Side-chain replacements in a nanobody against a nucleoside triphosphate pyrophosphatase

The target is a nucleoside triphosphate pyrophosphatase from Gammaproteobacteria.

Target sequence: MSHTGPLILASTSVARRRLLERLRIPFLTDAPEIAETPQQGETAAALAGRLAIAKAHAVAARHQAGLVIGGDQTADCAGTLLNKPLSRTAARAQLRSASGRRVVFHSGICIVDAASGQCMHETVPVTVEFRKLDPQAIARYVDCEPALHAAGSFHIEGLGVSLFERVSSDDPSSLVGLPLITLCRLLRSFDYEVLDHASLATPPDSR

Starting nanobody, numbered sequentially along the chain: DVQLQASGGGSVQAGGSLRLSCVASQNVSSFIVMGWYRQVPGSQRERVALIFNGKPYYAGSVEGRFTISRDNAKNSIYLQMNNLKPEDSAVYYCRAVLIDQYWGQGTQVTVSS

Predicted complex (target, then binder):
């Protein structure tokens, strides 16, 4: 059994595009146009899964063929969904509530075969353990790196690492926005082996 | 658990018409996607028509001949199939997507030449 057509990333996220580029495989991008509002009582994990699924299906509907990859990431602290702070005041408050606690990020991923409707999905957790943060440390971090559009109010690939005791993950790419280990495994369920499609390394300089 | 019941299949001569119905056990407006797929024995299931965000989408092979519609009051989607061809013969399945995907029992469409 085989698929036909391209890989399509159902995302406008630069971070997810860059992550997928690490696999060295050809793909297209297409914007999902869906509402991302949480439903009443919806957990962070359920939200990430649902939005990844919705994004993949939204884009798949617009293509005659292809494997469409949807992704979404949410975070919770003690079961409470963390929103993007959008202001320095909210970012400081969010970091204060995370101080000394675990924040769990949930990275949802979904693959849809646009031609057949076959669908596989998974949600991958990553745990971030914050050190205890005094108010001055929080204020300095937000002044240095106002992560106002990131749930959790930090950037992992920047200064945010200074806030943690530990990050626990089965997949280092998950916290950035796309769980690549899981993606490769799910692609194999569609008879797509990444290593068969990845571009070859540039030959060494023979001179 | 979501249940989908497909009906309206049957036998028809080429050029004829059929209308498929799919009734859902819950409000059809709550699904992310609903639609119709078909399968011929020995082949992969293939998309026929979908509704996403109120807009229909069709496989190239059926565009212009088939029309998908939704009736929220009856919790149903429909597939009007006109100008049927022998290659349209297949088992037709309705599908709905929420968190998981749900498939109806198939309904056979047979188009004789």
């Amino acid at each position: 059994m085989s698929h036909t057509g391209p890989l399509i990333l159902a995302s406008t996220s630069v971070a997810r595009r860059r992550l997928l580029e690490r696999l060295r495989i050809p793909f297209l991008t297409d914007a999902p146009e869906i509402a991302e509002t949480p439903q009443q009582g919806e957990t962070a994990a359920a939200l990430a899964g649902r939005l990844a699924i919705a994004k993949a299906h939204a884009v798949a509907a617009r293509h005659q063929a292809g494997l469409v990859i949807g992704g979404d990431q949410t975070a919770d602290c003690a079961g409470t969904l963390l929103n993007k702070p959008l202001s320095r005041t909210a970012a400081r408050a969010q970091l204060r509530s995370a101080s000394g606690r675990r924040v769990v990020f949930h990275s949802g991923i979904c693959i849809v075969d646009a031609a057949s409707g076959q669908c596989m999905h998974e949600t991958v957790p990553v745990t971030v353990e914050f050190r205890k943060l005094d108010p001055q440390a929080i204020a300095r971090y937000v002044d240095c790196e106002p992560a106002l559009h990131a749930a959790g109010s930090f950037h992992i690939e920047g200064l945010g690492v200074s806030l943690f005791e530990r990050v626990s993950s089965d997949d280092p790419s998950s916290l950035v926005g796309l769980p690549l280990i899981t993606l490769c495994r799910l692609l194999r369920s569609f008879d797509y082996e990444v290593l068969d499609h990845a571009s070859l390394a540039t030959p060494p300089d023979s001179r | 658990d979501v249940q989908l019941q497909a009906s309206g299949g049957g036998s028809v001569q080429a050029g004829g018409s059929l209308r498929l119905s799919c009734v859902a056990s819950q409000n059809v407006s709550s699904f992310i996607v609903m639609g119709w797929y078909r399968q011929v024995p020995g082949s992969q299931r293939e998309r026929v028509a979908l509704i996403f965000n109120g807009k229909p989408y069709y496989a190239g092979s059926v565009e212009g001949r088939f029309t998908i519609s939704r009736d929220n009051a009856k919790n149903s989607i429909y597939l009007q199939m006109n100008n049927l061809k022998p290659e349209d013969s297949a088992v037709y399945y309705c599908r709905a997507v929420l968190i998981d995907q749900y498939w109806g029992q198939g309904t056979q469409v047979t188009v004789s030449s």

All structures and outcomes here are computed rather than measured, with the effect of each change inferred from how a model judges the interface.

The first candidate, Q101M in the binder's CDR3, comes out behind the starting baseline in the prediction. Glutamine only grazes the target's G117 and C119, while methionine rests against C119. A nonpolar side chain is a reasonable partner for cysteine, so the closer contact does not explain the result.

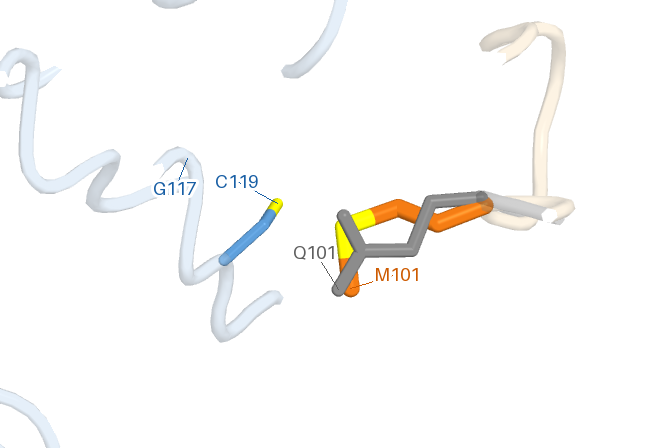
Q101M beside the target's G117 and C119, with the old side chain gray, the new one orange and target residues blue. Here and below, any dashes link polar atoms that lie close in one sampled model; the text counts only contacts that most of the models share.

I99H, also in CDR3, falls behind in the prediction. Isoleucine brushes the target's I53 and H121, and histidine keeps only the light touch on I53. A polar ring may suit that hydrocarbon neighbor less well.

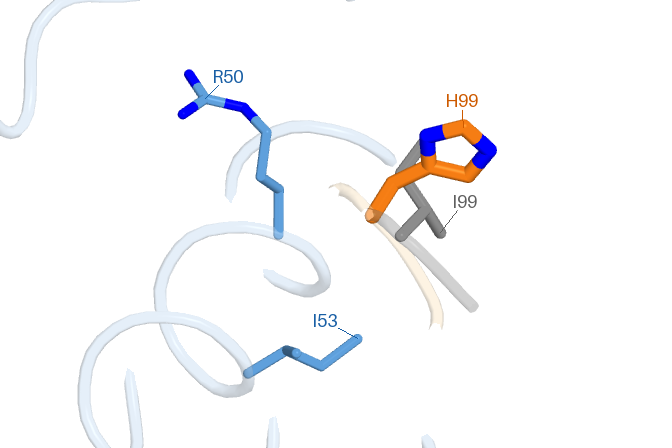
I99H with the target's R50 and I53.

I99V comes out about level, and the baseline stays. The light contacts of isoleucine give way to a hydrogen bond from the binder's backbone to the target's H121. Valine is likewise branched and nonpolar, which may be why it is tolerated where histidine is not.

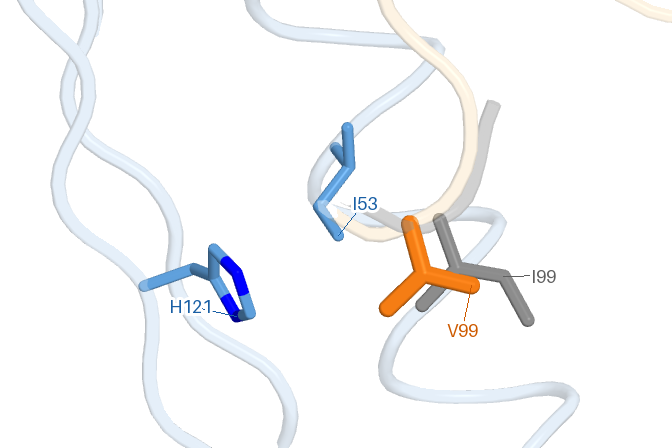
I99V with the target's I53 and H121.

The prediction puts L50M, in CDR2, far behind. Leucine sits against A61 on a target helix, and with methionine the model cannot place the binder reliably. Both are hydrophobic, so leucine's branched shape may be what matters.

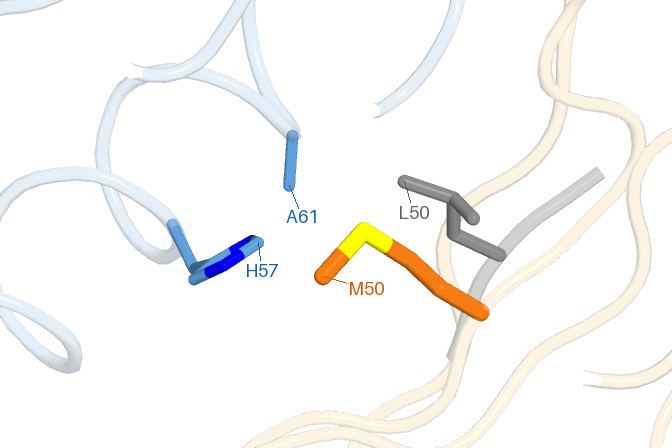
L50M with the target's H57 and A61.

M34I+L98P+Q101M comes out ahead and becomes the baseline. Binder position 34, in CDR1, has no consistent target contact before or after. In CDR3, proline skims the target's I53 as leucine did, and position 101 loses its faint contacts. The gains appear in the framework, where the binder's Q44 now lies against the target's S116 and its R47 against A115. Proline might stiffen the loop, but no single replacement can take the credit. Q101M alone was behind, so its companions or the combination must matter.

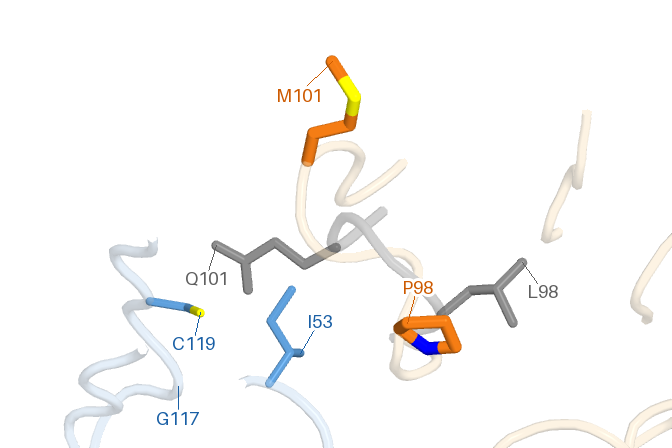
Q101M and L98P with the target's I53, G117 and C119.

With Y57E in CDR2, the candidate drops behind. Tyrosine covers the target's A61 and R62, whereas glutamate hardly reaches A61. The binder's R47 also loses its contact with A115, and its G60 a backbone hydrogen bond to the target's Q64. An acid near arginine looks attractive, but no salt bridge appears, and the broad ring seems more useful.

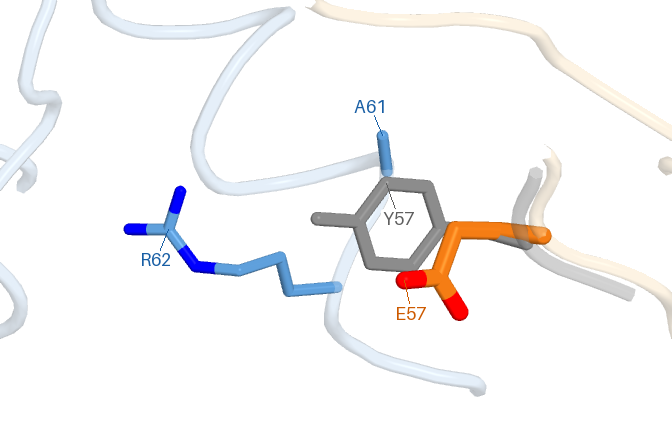
Y57E with the target's A61 and R62.

V97E in CDR3 lands far behind in the prediction. Valine rests on the target's H57, and with glutamate no dependable arrangement of the complex emerges. A plausible reason is the cost of burying a charge in a spot suited to a small nonpolar group.

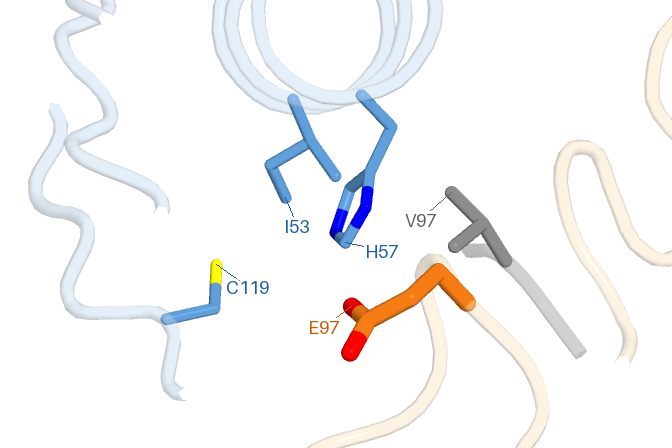
V97E with the target's I53, H57 and C119.

L50K+Y57F+A59N, all in CDR2, comes out far behind. In the baseline, leucine meets the target's A61, tyrosine meets A61 and R62, and alanine lightly touches Q64. Afterward the binder's placement is too uncertain to read contacts. Losing L50 is a suspect, given L50M, but the three effects cannot be separated.

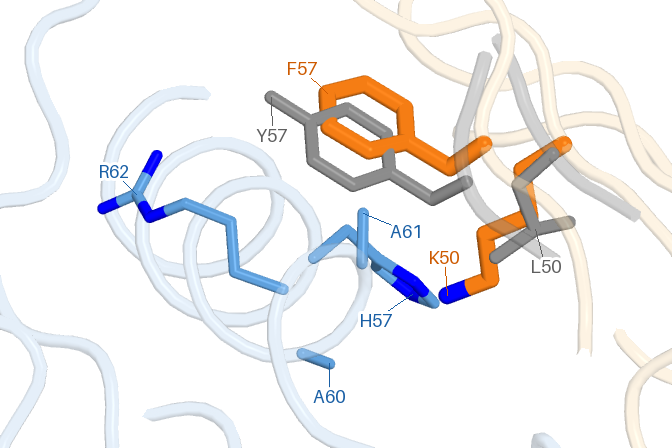
Y57F and L50K with the target's H57, A60, A61 and R62.

Y58G in CDR2 also finishes far behind. Its backbone hydrogen bond to the target's Q64 survives. Elsewhere, the binder's Q44 gains a hydrogen bond to D113 and its M101 a contact with C119, while R47 loses its bond to the A61 backbone and its contact with A115. The tyrosine may support the binder's own shape, which flexible glycine would loosen.

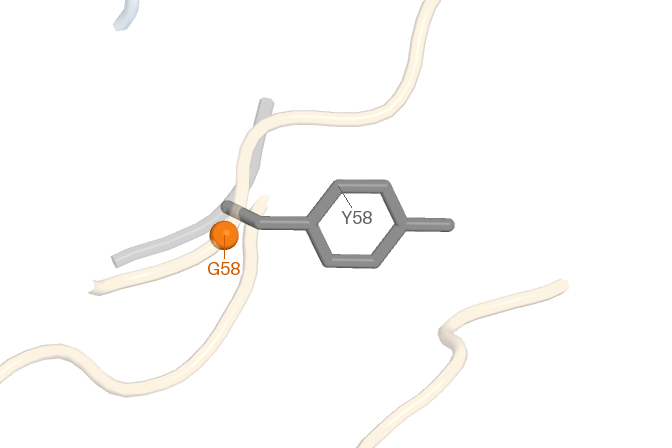
Y58G, with no target residue near enough to be drawn.

N53K in CDR2 moves ahead in the prediction and is carried into the baseline. Asparagine has no lasting contact with the target. Lysine reaches E33 in a target loop, forming a hydrogen bond to its backbone and a salt bridge to its side chain. Added length and a complementary charge probably account for the gain.

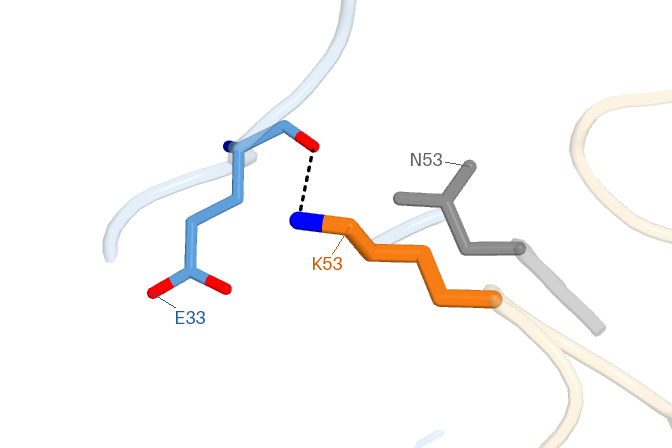
N53K with the target's E33.

V33N in CDR1 comes out far behind. Valine fits against the target's H57 and A61, but asparagine only grazes H57. The binder's R47 trades its A115 contact for a hydrogen bond to the A114 backbone, and its F52 gains contact with A61. Apparently these do not make up for losing nonpolar cover on the helix.

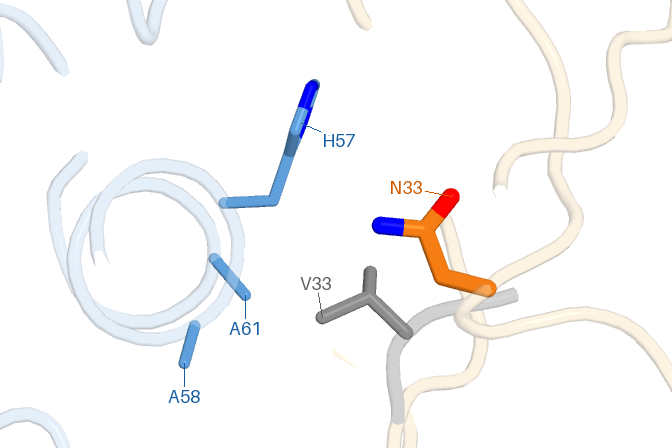
V33N with the target's H57, A58 and A61.

R95L, at the base of CDR3, leaves the candidate far behind. Arginine donates a hydrogen bond to the backbone of G117 on a target strand. Leucine cannot do so and holds no consistent contact. The binder's I99 gains contacts with the target's Q39 and R50, but the bonds from binder Q44 to Q118 and binder G60 to Q64 disappear. The arginine seems to help position the wider interface.

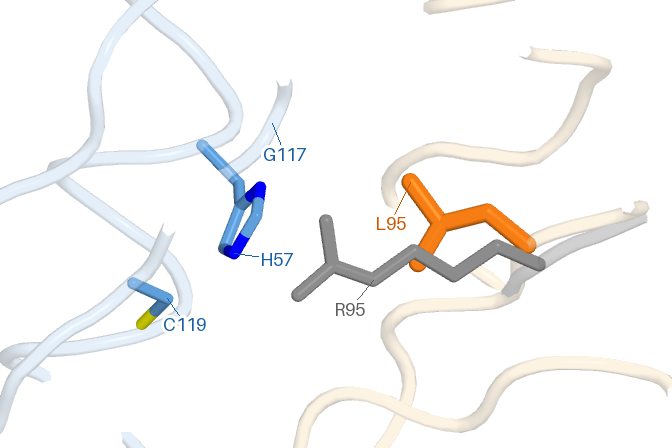
R95L with the target's H57, G117 and C119.

The prediction places K53Q far behind. Glutamine keeps the hydrogen bond to the backbone of the target's E33 but, being neutral, loses the salt bridge. The binder's Q44 also loses its bond to Q118, and its R47 a contact with A61. This suggests that charge matters here beyond the hydrogen bond alone.

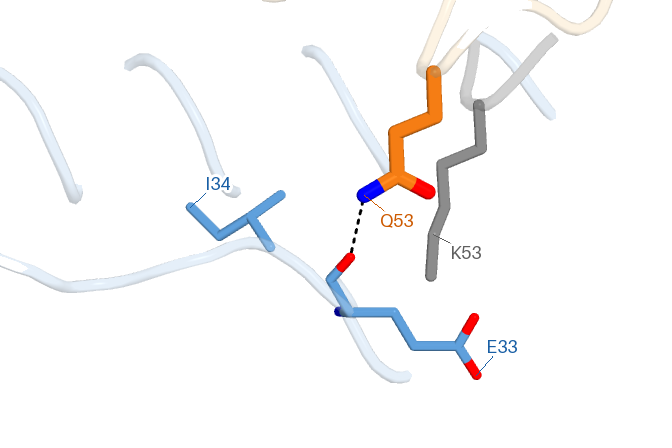
K53Q with the target's E33 and I34.

F52L+K53Y+Y57E in CDR2 ends up far behind. Phenylalanine touches the target's I34, A58 and R62, and leucine exchanges I34 for A61. The new tyrosine lies against I34 and bonds to the target's A35 backbone, giving up both of lysine's links to E33. Glutamate keeps contact with A61 and R62, while the binder's R47 loses A115. Contacts remain plentiful, but the lost charge and the previously unfavorable Y57E are both plausible causes.

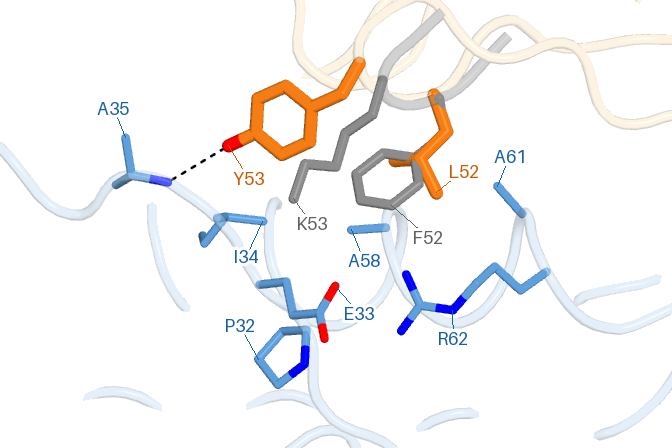
F52L and K53Y with the target's P32, E33, I34, A35, A58, A61 and R62.

D100N in CDR3 comes out ahead and joins the baseline. Aspartate bonded to the target's H121 in the starting design, but by now it has no stable contact, and neither does asparagine. Removing a negative charge may help indirectly, though the contacts offer no explanation.

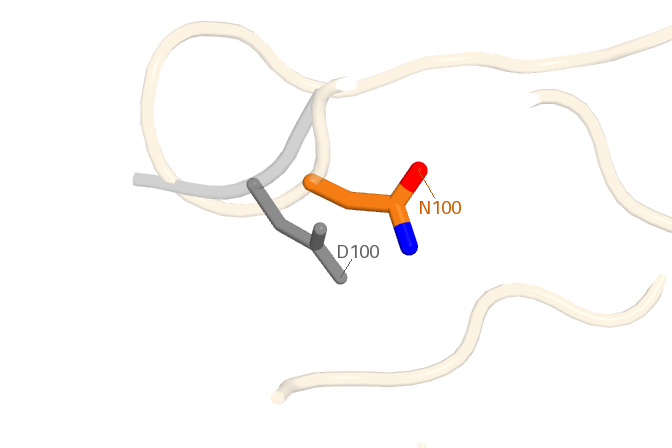
D100N, with no target residue close enough to be shown.

K53R+Y57G+R95K falls far behind in the prediction. At binder position 53, lysine now shows only its bond to the target's E33 backbone, and arginine adds close contact and a salt bridge. Glycine gives up tyrosine's hold on A61 and R62. Lysine at 95 keeps the G117 bond and adds one to the target's H57, but no longer lies against G117. Elsewhere, the binder's Q44 loses its bonds to S116 and Q118, its R47 trades a bond to the A61 backbone for one to A114, and its F52 gains A61. Losing the tyrosine ring may contribute, and K53R cannot be judged from this mixture.

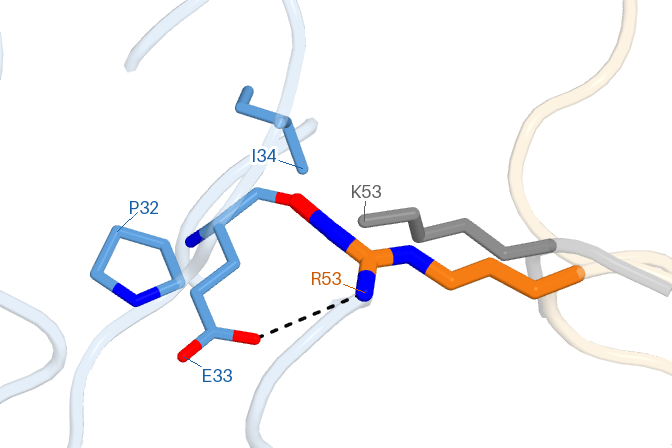
K53R with the target's P32, E33 and I34.

R95K alone comes out behind. Lysine preserves the hydrogen bond to the target's G117 backbone but loses arginine's snug fit against that residue, and the binder's I32 loses contact with A54. The setback is smaller than with leucine, suggesting that a positive hydrogen-bond donor does part of the job and arginine's flat end group adds more.

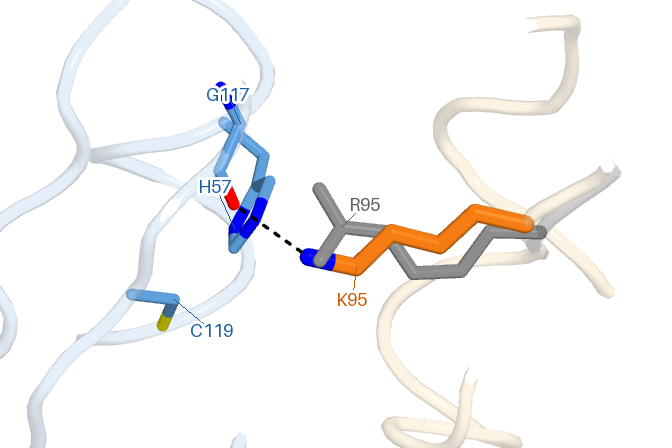
R95K with the target's H57, G117 and C119.

The best design carries M34I+N53K+L98P+D100N+Q101M. It comes out far ahead of the start in the prediction, with a confidently modelled interface.

Final sequence: DVQLQASGGGSVQAGGSLRLSCVASQNVSSFIVIGWYRQVPGSQRERVALIFKGKPYYAGSVEGRFTISRDNAKNSIYLQMNNLKPEDSAVYYCRAVPINMYWGQGTQVTVSS

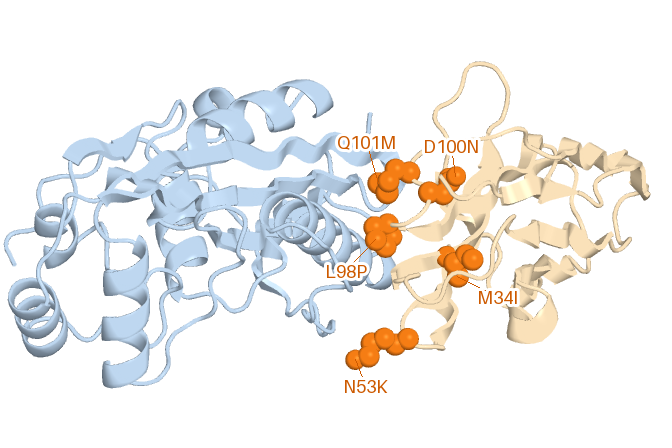
The whole final complex, with the target pale blue, the binder pale orange and side chains that differ from the start as orange spheres.

The predictions favor nonpolar and aromatic cover on the target's helical face from R50 to R62. The binder supplies V33 and V97 against H57, L50 against A61, and Y57 across A61 and R62. Its I32, F52, P98 and M101 extend that cover in the final model, though their separate benefits are not established.

Around this patch, the predictions favor polar partners: a long positive side chain at binder position 53 for the target's E33, and arginine at 95 for the G117 backbone. The binder's framework residues Y37, Q44 and R47, never replaced here, also carry the interface, with Q44 bonding to the target's S116 and Q118 and R47 to the backbone of A60, A61, H63 and A115. The binder's Y58 and G60 hold Q64 through their backbones. Away from the main contacts, a branched nonpolar residue at binder position 99 and asparagine over aspartate at 100 are preferred.

The predictions disfavor polar or acidic replacements at binder positions 33, 57 and 97, loss of the positive charge at 53 or 95, glycine at 58, and even the seemingly mild exchange of leucine for methionine at 50.